# Refining an antibody Fv against a CdiA toxin EC869-like domain

Target sequence: MDEMGLKGMPAPNNPTIDAFDPVTGTATSIKTKALHEGFYNGKALQTELRRDVRKLERYEGKTFGDAVINKDDIRHRQLIVGIPSGTVSNEQYAAMVDGYRYGLKRQVDVIYVIVK

Starting Fv, VH and VL: VH: EVQLVESGGALVQPGRSLRLSCAASGFTSSNGASHWVRQAPGKGLEWVSGINSNGDKTGYADSVKGRFTISRDNAKNSLYLQVNSLRAEDTALYYCVKTLGIIDGDNPRNFEADYWGQGTLVTVSS VL: DIVMTQFPLSLPVTPGEPASISCRSSQSLLNSDGNNLLDWYLQKPGQSPQLLIYLASNRLSGVPDRFSGSGSGTDFTLKISRVEAEDVGVYYCMQLLDDLTFGQGTRLEIK

In silico complex, binder last:
Amino acid sequence: MDEMGLKGMPAPNNPTIDAFDPVTGTATSIKTKALHEGFYNGKALQTELRRDVRKLERYEGKTFGDAVINKDDIRHRQLIVGIPSGTVSNEQYAAMVDGYRYGLKRQVDVIYVIVK
Amino acid sequence: EVQLVESGGALVQPGRSLRLSCAASGFTSSNGASHWVRQAPGKGLEWVSGINSNGDKTGYADSVKGRFTISRDNAKNSLYLQVNSLRAEDTALYYCVKTLGIIDGDNPRNFEADYWGQGTLVTVSS
Amino acid sequence: DIVMTQFPLSLPVTPGEPASISCRSSQSLLNSDGNNLLDWYLQKPGQSPQLLIYLASNRLSGVPDRFSGSGSGTDFTLKISRVEAEDVGVYYCMQLLDDLTFGQGTRLEIK
Repeated sequence: MDEMGLKGMPAPNNPTIDAFDPVTGTATSIKTKALHEGFYNGKALQTELRRDVRKLERYEGKTFGDAVINKDDIRHRQLIVGIPSGTVSNEQYAAMVDGYRYGLKRQVDVIYVIVK
Repeated sequence: EVQLVESGGALVQPGRSLRLSCAASGFTSSNGASHWVRQAPGKGLEWVSGINSNGDKTGYADSVKGRFTISRDNAKNSLYLQVNSLRAEDTALYYCVKTLGIIDGDNPRNFEADYWGQGTLVTVSS
Repeated sequence: DIVMTQFPLSLPVTPGEPASISCRSSQSLLNSDGNNLLDWYLQKPGQSPQLLIYLASNRLSGVPDRFSGSGSGTDFTLKISRVEAEDVGVYYCMQLLDDLTFGQGTRLEIK
């Protein structure tokens, strides 16, 4: 199993999360935001980041196939936002600050990572 | 809400050592760099040391190189500063500061200082 | 070694008047994205520094709109359109392109 945040039990059929680590109780959602495509001005990016935070905040576990994640097993919620290489505009940075702080208030840890 | 709480400051004689700690509450423990910034009484802000999110890059102001060591424990969501061979000019309120950044291999792009603690006072007096 | 220089160091202001604080860096603060890695802080008497402006011009949520930041590269300005009594304190610019370094501070006082 890849150590890159998929420690333990990957969740390939879970529409809300991509991985769950039963040792730490960490539910991880991974999203890629292609900032150079024409959709992502700062407002659009802010709206999507807030939506992604809310989806993960509201995740309560699920039984699917042989994988079971109970609500009480979830001790940490992590949103990893992948950013393809390229420039980030001032208003996109402002949206990312907003998304991070929105997550803090909702106990969702937002992490921004360059994806190669 | 994120809170940063510094501890370990004390009144000590020159040449002594202290270990300063910063505990973060909240869940954003590894996003961005962490720093120690100090302020001598009646003086401005002075950066002391910084450490990146995974702990493998550190930096120090020239005034503290060789005497101070920064470290972090991400599992405990904690930041430390070992301050050795203390001098009178090290007298200051020591703040813990965390920045928000984008992780890019070993080279994070910091773009906001997130939070400051209230500080822990180190007084070095004969 | 990025050196930050603030001007003026002391700024007495009549309430209701504008104020302007300059900050100059020894190197460009533009990052690879073309964004300026410069923050403005206010330290009110007896308090920790508080962030006002990040990336040279972005006002943090909750900061009054009488505060504005501008500038690029090496020259930056914080403006207060109408100074109020609660604005008293020491203002710092800070670069975060390479470690952190601060300007010397500008003490804003009501005269």

The target was a CdiA toxin EC869-like domain-containing protein from Micromonosporaceae. The site comprised a loop (G86 to S89), a helix (N90 to L104) and a strand (D109 to I114). In the starting model, CDR-H3 lay against the helix and strand, while VL met the loop and helix.

All structures and binding outcomes here were predicted by computation, and none came from an experiment. Numbering is sequential along each chain. Antibody residues carry a VH or VL label, and unlabelled residues are the target's. Each variant was built on and compared with the reference, the best design up to that point.

## 1. VH position 29

Changing S to L at position 29 of VH was predicted to boost binding. In CDR-H1, the serine had only grazed D109, and the leucine made no lasting target contact. Nearby, VH T28 gained a backbone hydrogen bond to D109, while VH F27 stopped packing against it. The leucine may have helped indirectly by settling the loop. This variant became the reference.

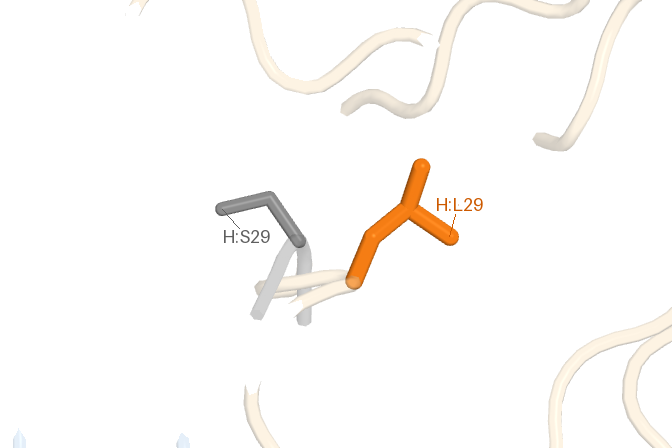
S to L at VH position 29, with no target residue near enough to draw; close-ups show old side chains in gray, new ones in orange and target residues in blue. In every panel, a dashed line is a polar contact in that particular model; only those that persist from model to model count as bonds in the text.

## 2. VH positions 100 and 112

L to F at position 100 and E to M at position 112, both in CDR-H3, together came out ahead in the prediction. VH F100 lay against Y100 and Y112, where the leucine had touched V97 and Y100. VH M112 gave up the glutamate's salt bridge with R101, kept V97 and added Y100. Nonpolar packing on this valine and tyrosine patch plausibly outweighed the lost charge pair, though neither substitution was tested alone. Both were carried forward.

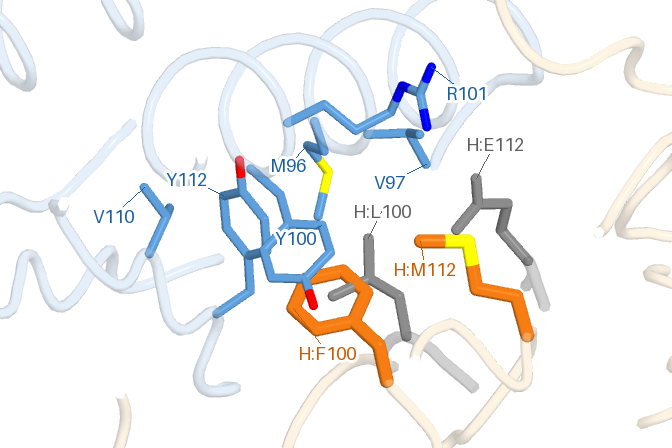
L to F at VH position 100 and E to M at VH position 112, with target V97, Y100, R101 and Y112.

## 3. VH positions 56 and 108, VL position 60

Combining D to S at position 56 and P to D at position 108 of VH with L to F at position 60 of VL gave a better predicted binder. Neither VH position held a steady target contact before or after. In CDR-L2, VL F60 kept the leucine's contact with R101 and also reached V97. Wider coverage of the helix is a possible explanation, but indirect effects of the VH substitutions could not be excluded. All three entered the reference.

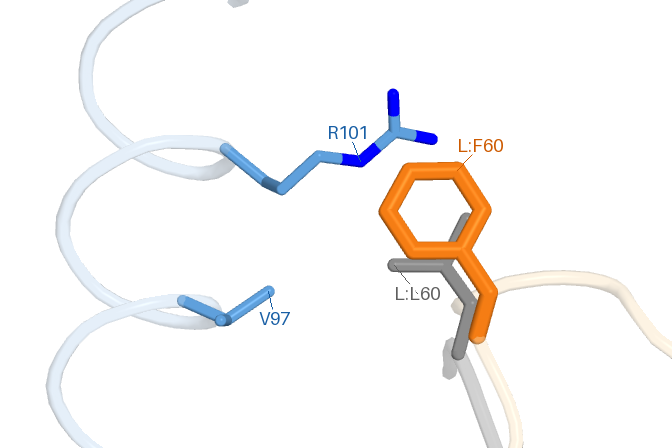
L to F at VL position 60, with target V97 and R101.

## 4. VH position 30

S to N at position 30 of VH left predicted binding about the same. The serine had no stable target contact, whereas the asparagine hydrogen-bonded to Q78 and rested on I111. Such peripheral contacts may barely repay the cost of displacing water. The reference stayed.

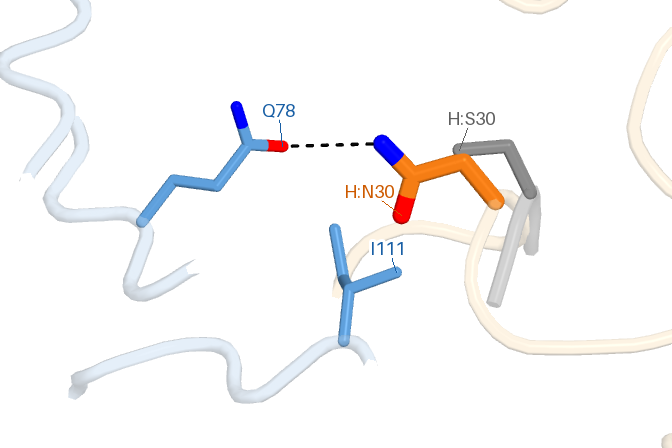
S to N at VH position 30, with target Q78 and I111.

## 5. VH position 100, VL position 33

With F to M at position 100 of VH and D to H at position 33 of VL, the prediction came out level. VH M100 kept Y100 and Y112 and added V97, suggesting that a flexible nonpolar chain also suited this patch. In CDR-L1, VL H33 lost the aspartate's hydrogen bond to Y93 and only brushed S85 to T87. Gains and losses may have cancelled, and neither substitution was kept.

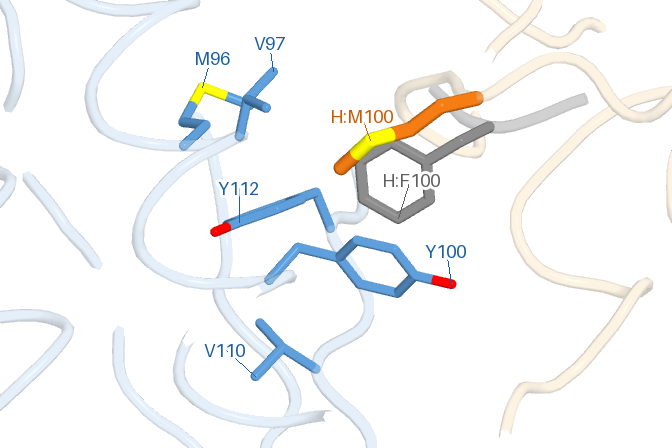
F to M at VH position 100, with target V97, Y100 and Y112.

## 6. VH positions 102, 103 and 109

Three CDR-H3 substitutions, I to T at position 102, I to V at position 103 and R to T at position 109, were jointly predicted to diminish binding. VH I102 had nestled among Y93, M96, Y112, V113 and I114, but the smaller, more polar threonine retained only I114. VH V103 preserved the backbone hydrogen bonds with Y112 and I114 while losing V113, and VH T109 lost the arginine's packing on I114. Underfilling the hydrophobic space between helix and strand seemed the likeliest cause, though it was not isolated. The variant was dropped.

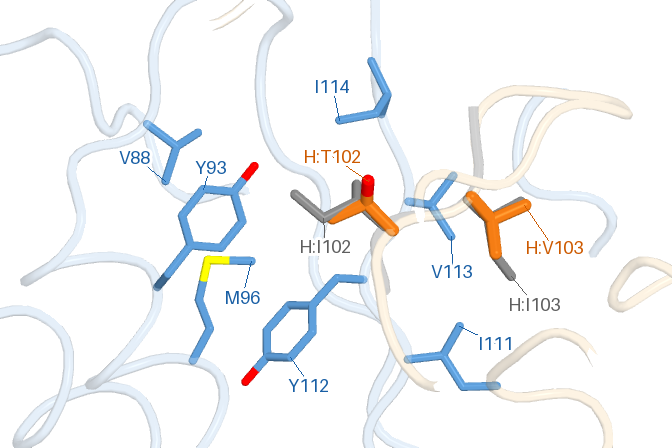
I to T at VH position 102 and I to V at VH position 103, with target Y93, M96, Y112, V113 and I114.

## 7. VH position 103, VL position 35

Pairing I to V at position 103 of VH with N to V at position 35 of VL made little predicted difference. VH V103 again lost V113 but held its backbone bonds, which pointed toward the other substitutions as the source of the previous variant's decline. VL V35 packed against N90 and Y93 but could not hydrogen-bond to the V88 backbone as the asparagine had. VL D33 took up such a bond, perhaps compensating. The reference was unchanged.

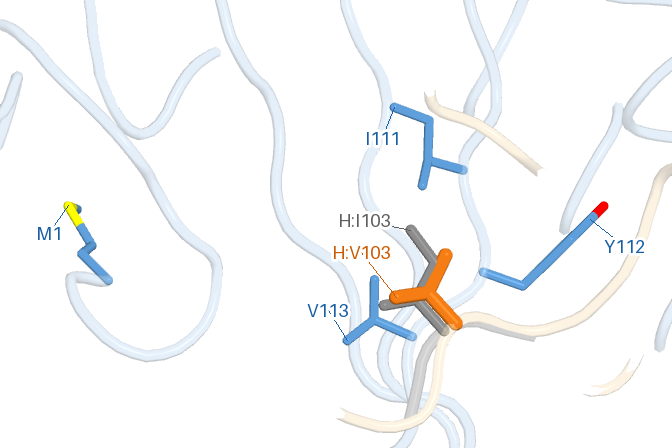
I to V at VH position 103, with target I111, Y112 and V113.

## 8. VH positions 101 and 103, VL position 61

G to N at position 101 and I to P at position 103 of VH, with S to Q at position 61 of VL, came out far behind in the prediction. VH P103 lost the backbone hydrogen bonds with Y112 and I114. Proline has no amide hydrogen to donate and restricts backbone shape, so it probably disrupted pairing with the target strand.

VH N101 lost the glycine's faint touch on Y112 and may also have strained the loop. VL Q61 gained a hydrogen bond to D98 and packing on R101, but any benefit was outweighed. None was retained.

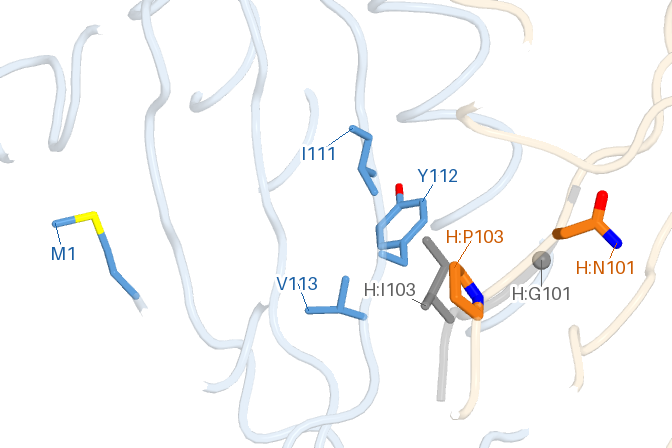
I to P at VH position 103 and G to N at VH position 101, with target I111, Y112 and V113.

## 9. VH positions 98 and 115

Predicted binding held roughly steady after K to N at position 98 and Y to Q at position 115 of VH. VH N98 lost the lysine's marginal contact with Y100, and VH Q115 only skimmed L104, where the tyrosine had packed. Elsewhere, VH D104 gained a salt bridge with K116, which may have offset these losses. The reference stood.

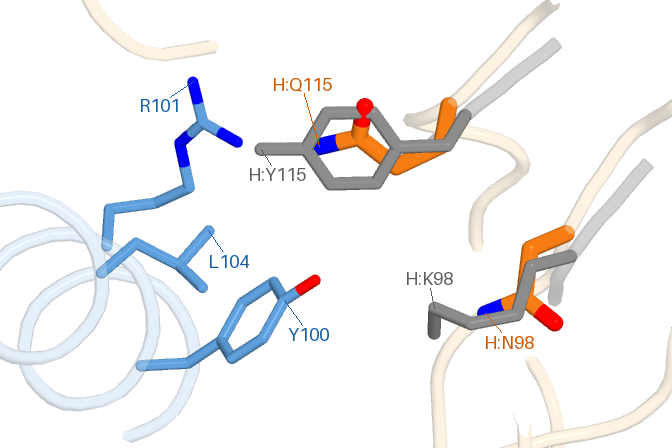
Y to Q at VH position 115 and K to N at VH position 98, with target Y100, R101 and L104.

## 10. VH position 31

N to S at position 31 of VH was neutral in the prediction. Both small polar residues leaned on I111, so the amide appeared dispensable. The asparagine remained.

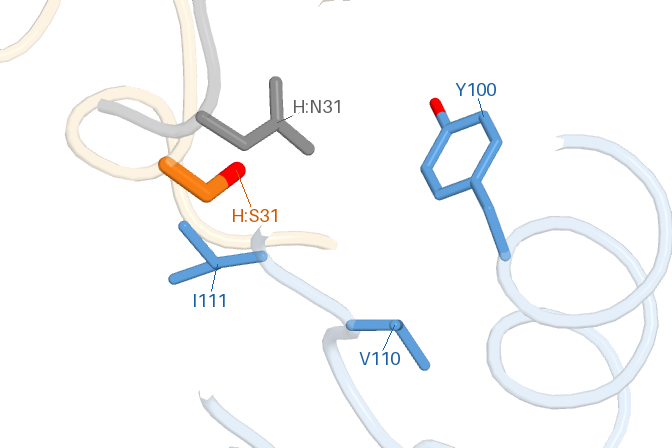
N to S at VH position 31, with target Y100, V110 and I111.

## 11. VL position 60

F to Y at position 60 of VL yielded a comparable predicted binder. The tyrosine preserved the packing on V97 and R101 and added a hydrogen bond to R101. That bond may simply have replaced one with water. Phenylalanine was kept.

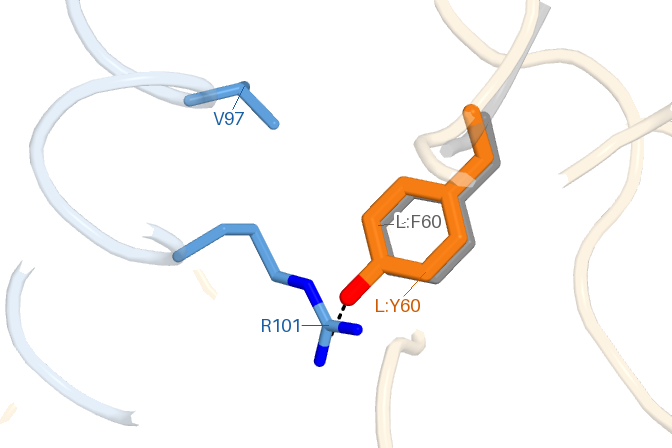
F to Y at VL position 60, with target V97 and R101.

## 12. VH positions 27, 31 and 103

Together, F to Y at position 27, N to S at position 31 and I to T at position 103 of VH scarcely moved the prediction. Either ring at VH position 27 only brushed L104 and D109, while VH S31 lay against D109 and I111. VH T103, branched like isoleucine, kept both the backbone pairing and the contact with V113. This suggested that the main chain mattered more here than side-chain hydrophobicity. The variant was not adopted.

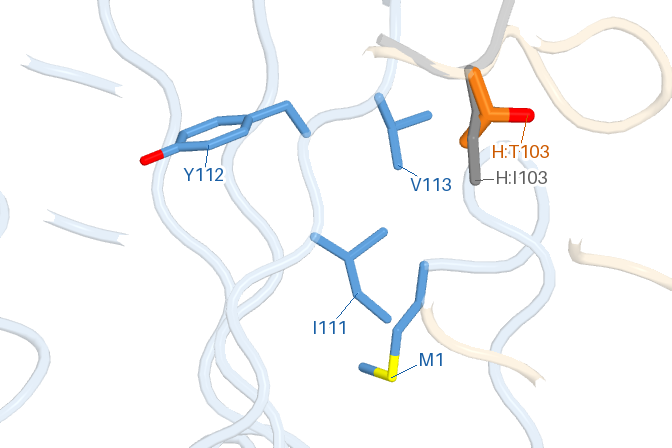
I to T at VH position 103, with target I111, Y112 and V113.

## 13. VH position 26

G to D at position 26 of VH had no clear effect on predicted binding. The glycine had grazed L104 and D109, and the aspartate grazed only L104. The added charge apparently found no partner at this rim position, and glycine stayed.

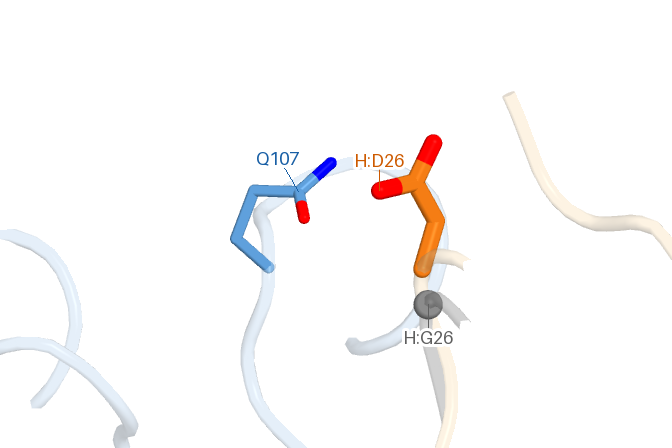
G to D at VH position 26, with target Q107.

## 14. VH positions 28, 54 and 105

A variant with T to L at position 28, N to Q at position 54 and G to K at position 105 of VH finished about even in the prediction. VH L28 lost the threonine's hydrogen bond to D109, suggesting that this bond was not essential. The other two positions had no persistent target contact either way. Nothing was carried forward.

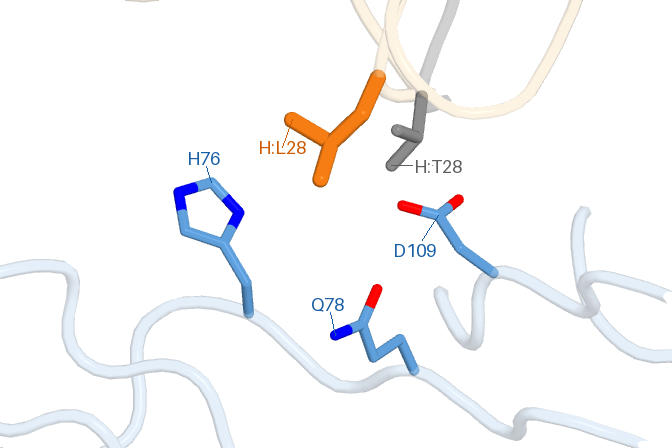
T to L at VH position 28, with target H76, Q78 and D109.

## 15. VL position 35

N to D at position 35 of VL neither boosted nor diminished predicted binding appreciably. The aspartate lost the asparagine's bond to the V88 backbone and hydrogen-bonded to Y93, while VL D33 lost its own bond to that tyrosine. Polar partners seemed merely to have been exchanged, and the reference remained.

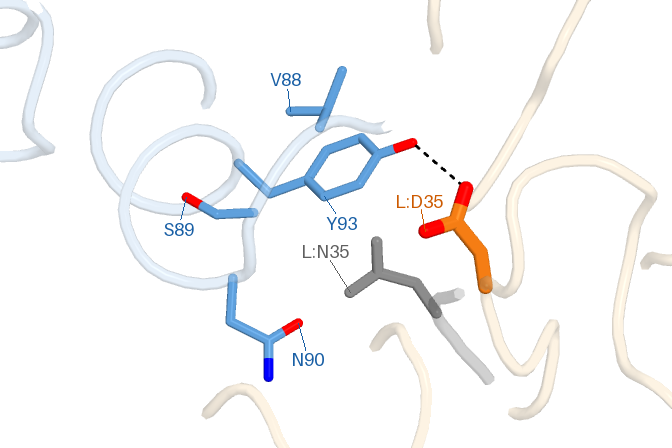
N to D at VL position 35, with target V88, N90 and Y93.

## The final design

Variant 3 was the best overall, a far better predicted binder than the start, with a confidently modelled interface. In VH it carried S to L at position 29, D to S at position 56, L to F at position 100, P to D at position 108 and E to M at position 112. In VL it carried L to F at position 60.

Final sequence: VH: EVQLVESGGALVQPGRSLRLSCAASGFTLSNGASHWVRQAPGKGLEWVSGINSNGSKTGYADSVKGRFTISRDNAKNSLYLQVNSLRAEDTALYYCVKTFGIIDGDNDRNFMADYWGQGTLVTVSS VL: DIVMTQFPLSLPVTPGEPASISCRSSQSLLNSDGNNLLDWYLQKPGQSPQLLIYLASNRFSGVPDRFSGSGSGTDFTLKISRVEAEDVGVYYCMQLLDDLTFGQGTRLEIK

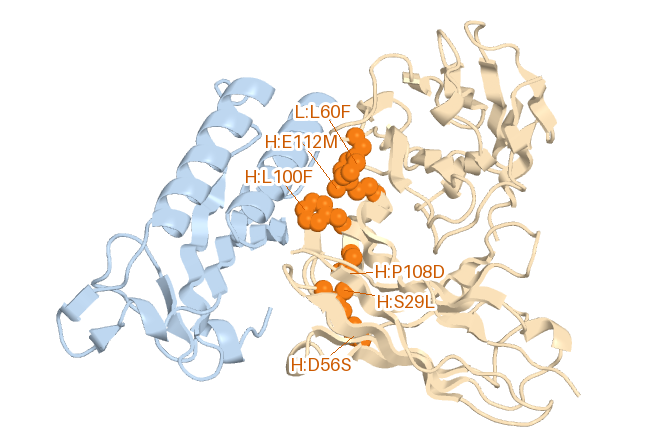
The final complex, with the target pale blue, the Fv pale orange and side chains that differ from the start as orange spheres.

## What this target wants from a binder

The predictions favored nonpolar coverage of the helix and neighbouring strand. That meant isoleucine at VH position 102 among Y93, M96 and Y112 to I114, phenylalanine or perhaps methionine at VH position 100 against Y100 and Y112, and methionine at VH position 112 against V97 and Y100. Either phenylalanine or tyrosine at VL position 60 covered V97 and R101. Much of this evidence came from combined substitutions.

They also favored a backbone at VH position 103 able to pair with Y112 and I114, which isoleucine, valine and threonine all provided. Proline there and a small polar residue at VH position 102 appeared in the poorer predicted binders and are the leading things to avoid. The CDR-H1 and CDR-L1 rims tolerated varied side chains, and extra hydrogen bonds at the edges brought no clear predicted gain.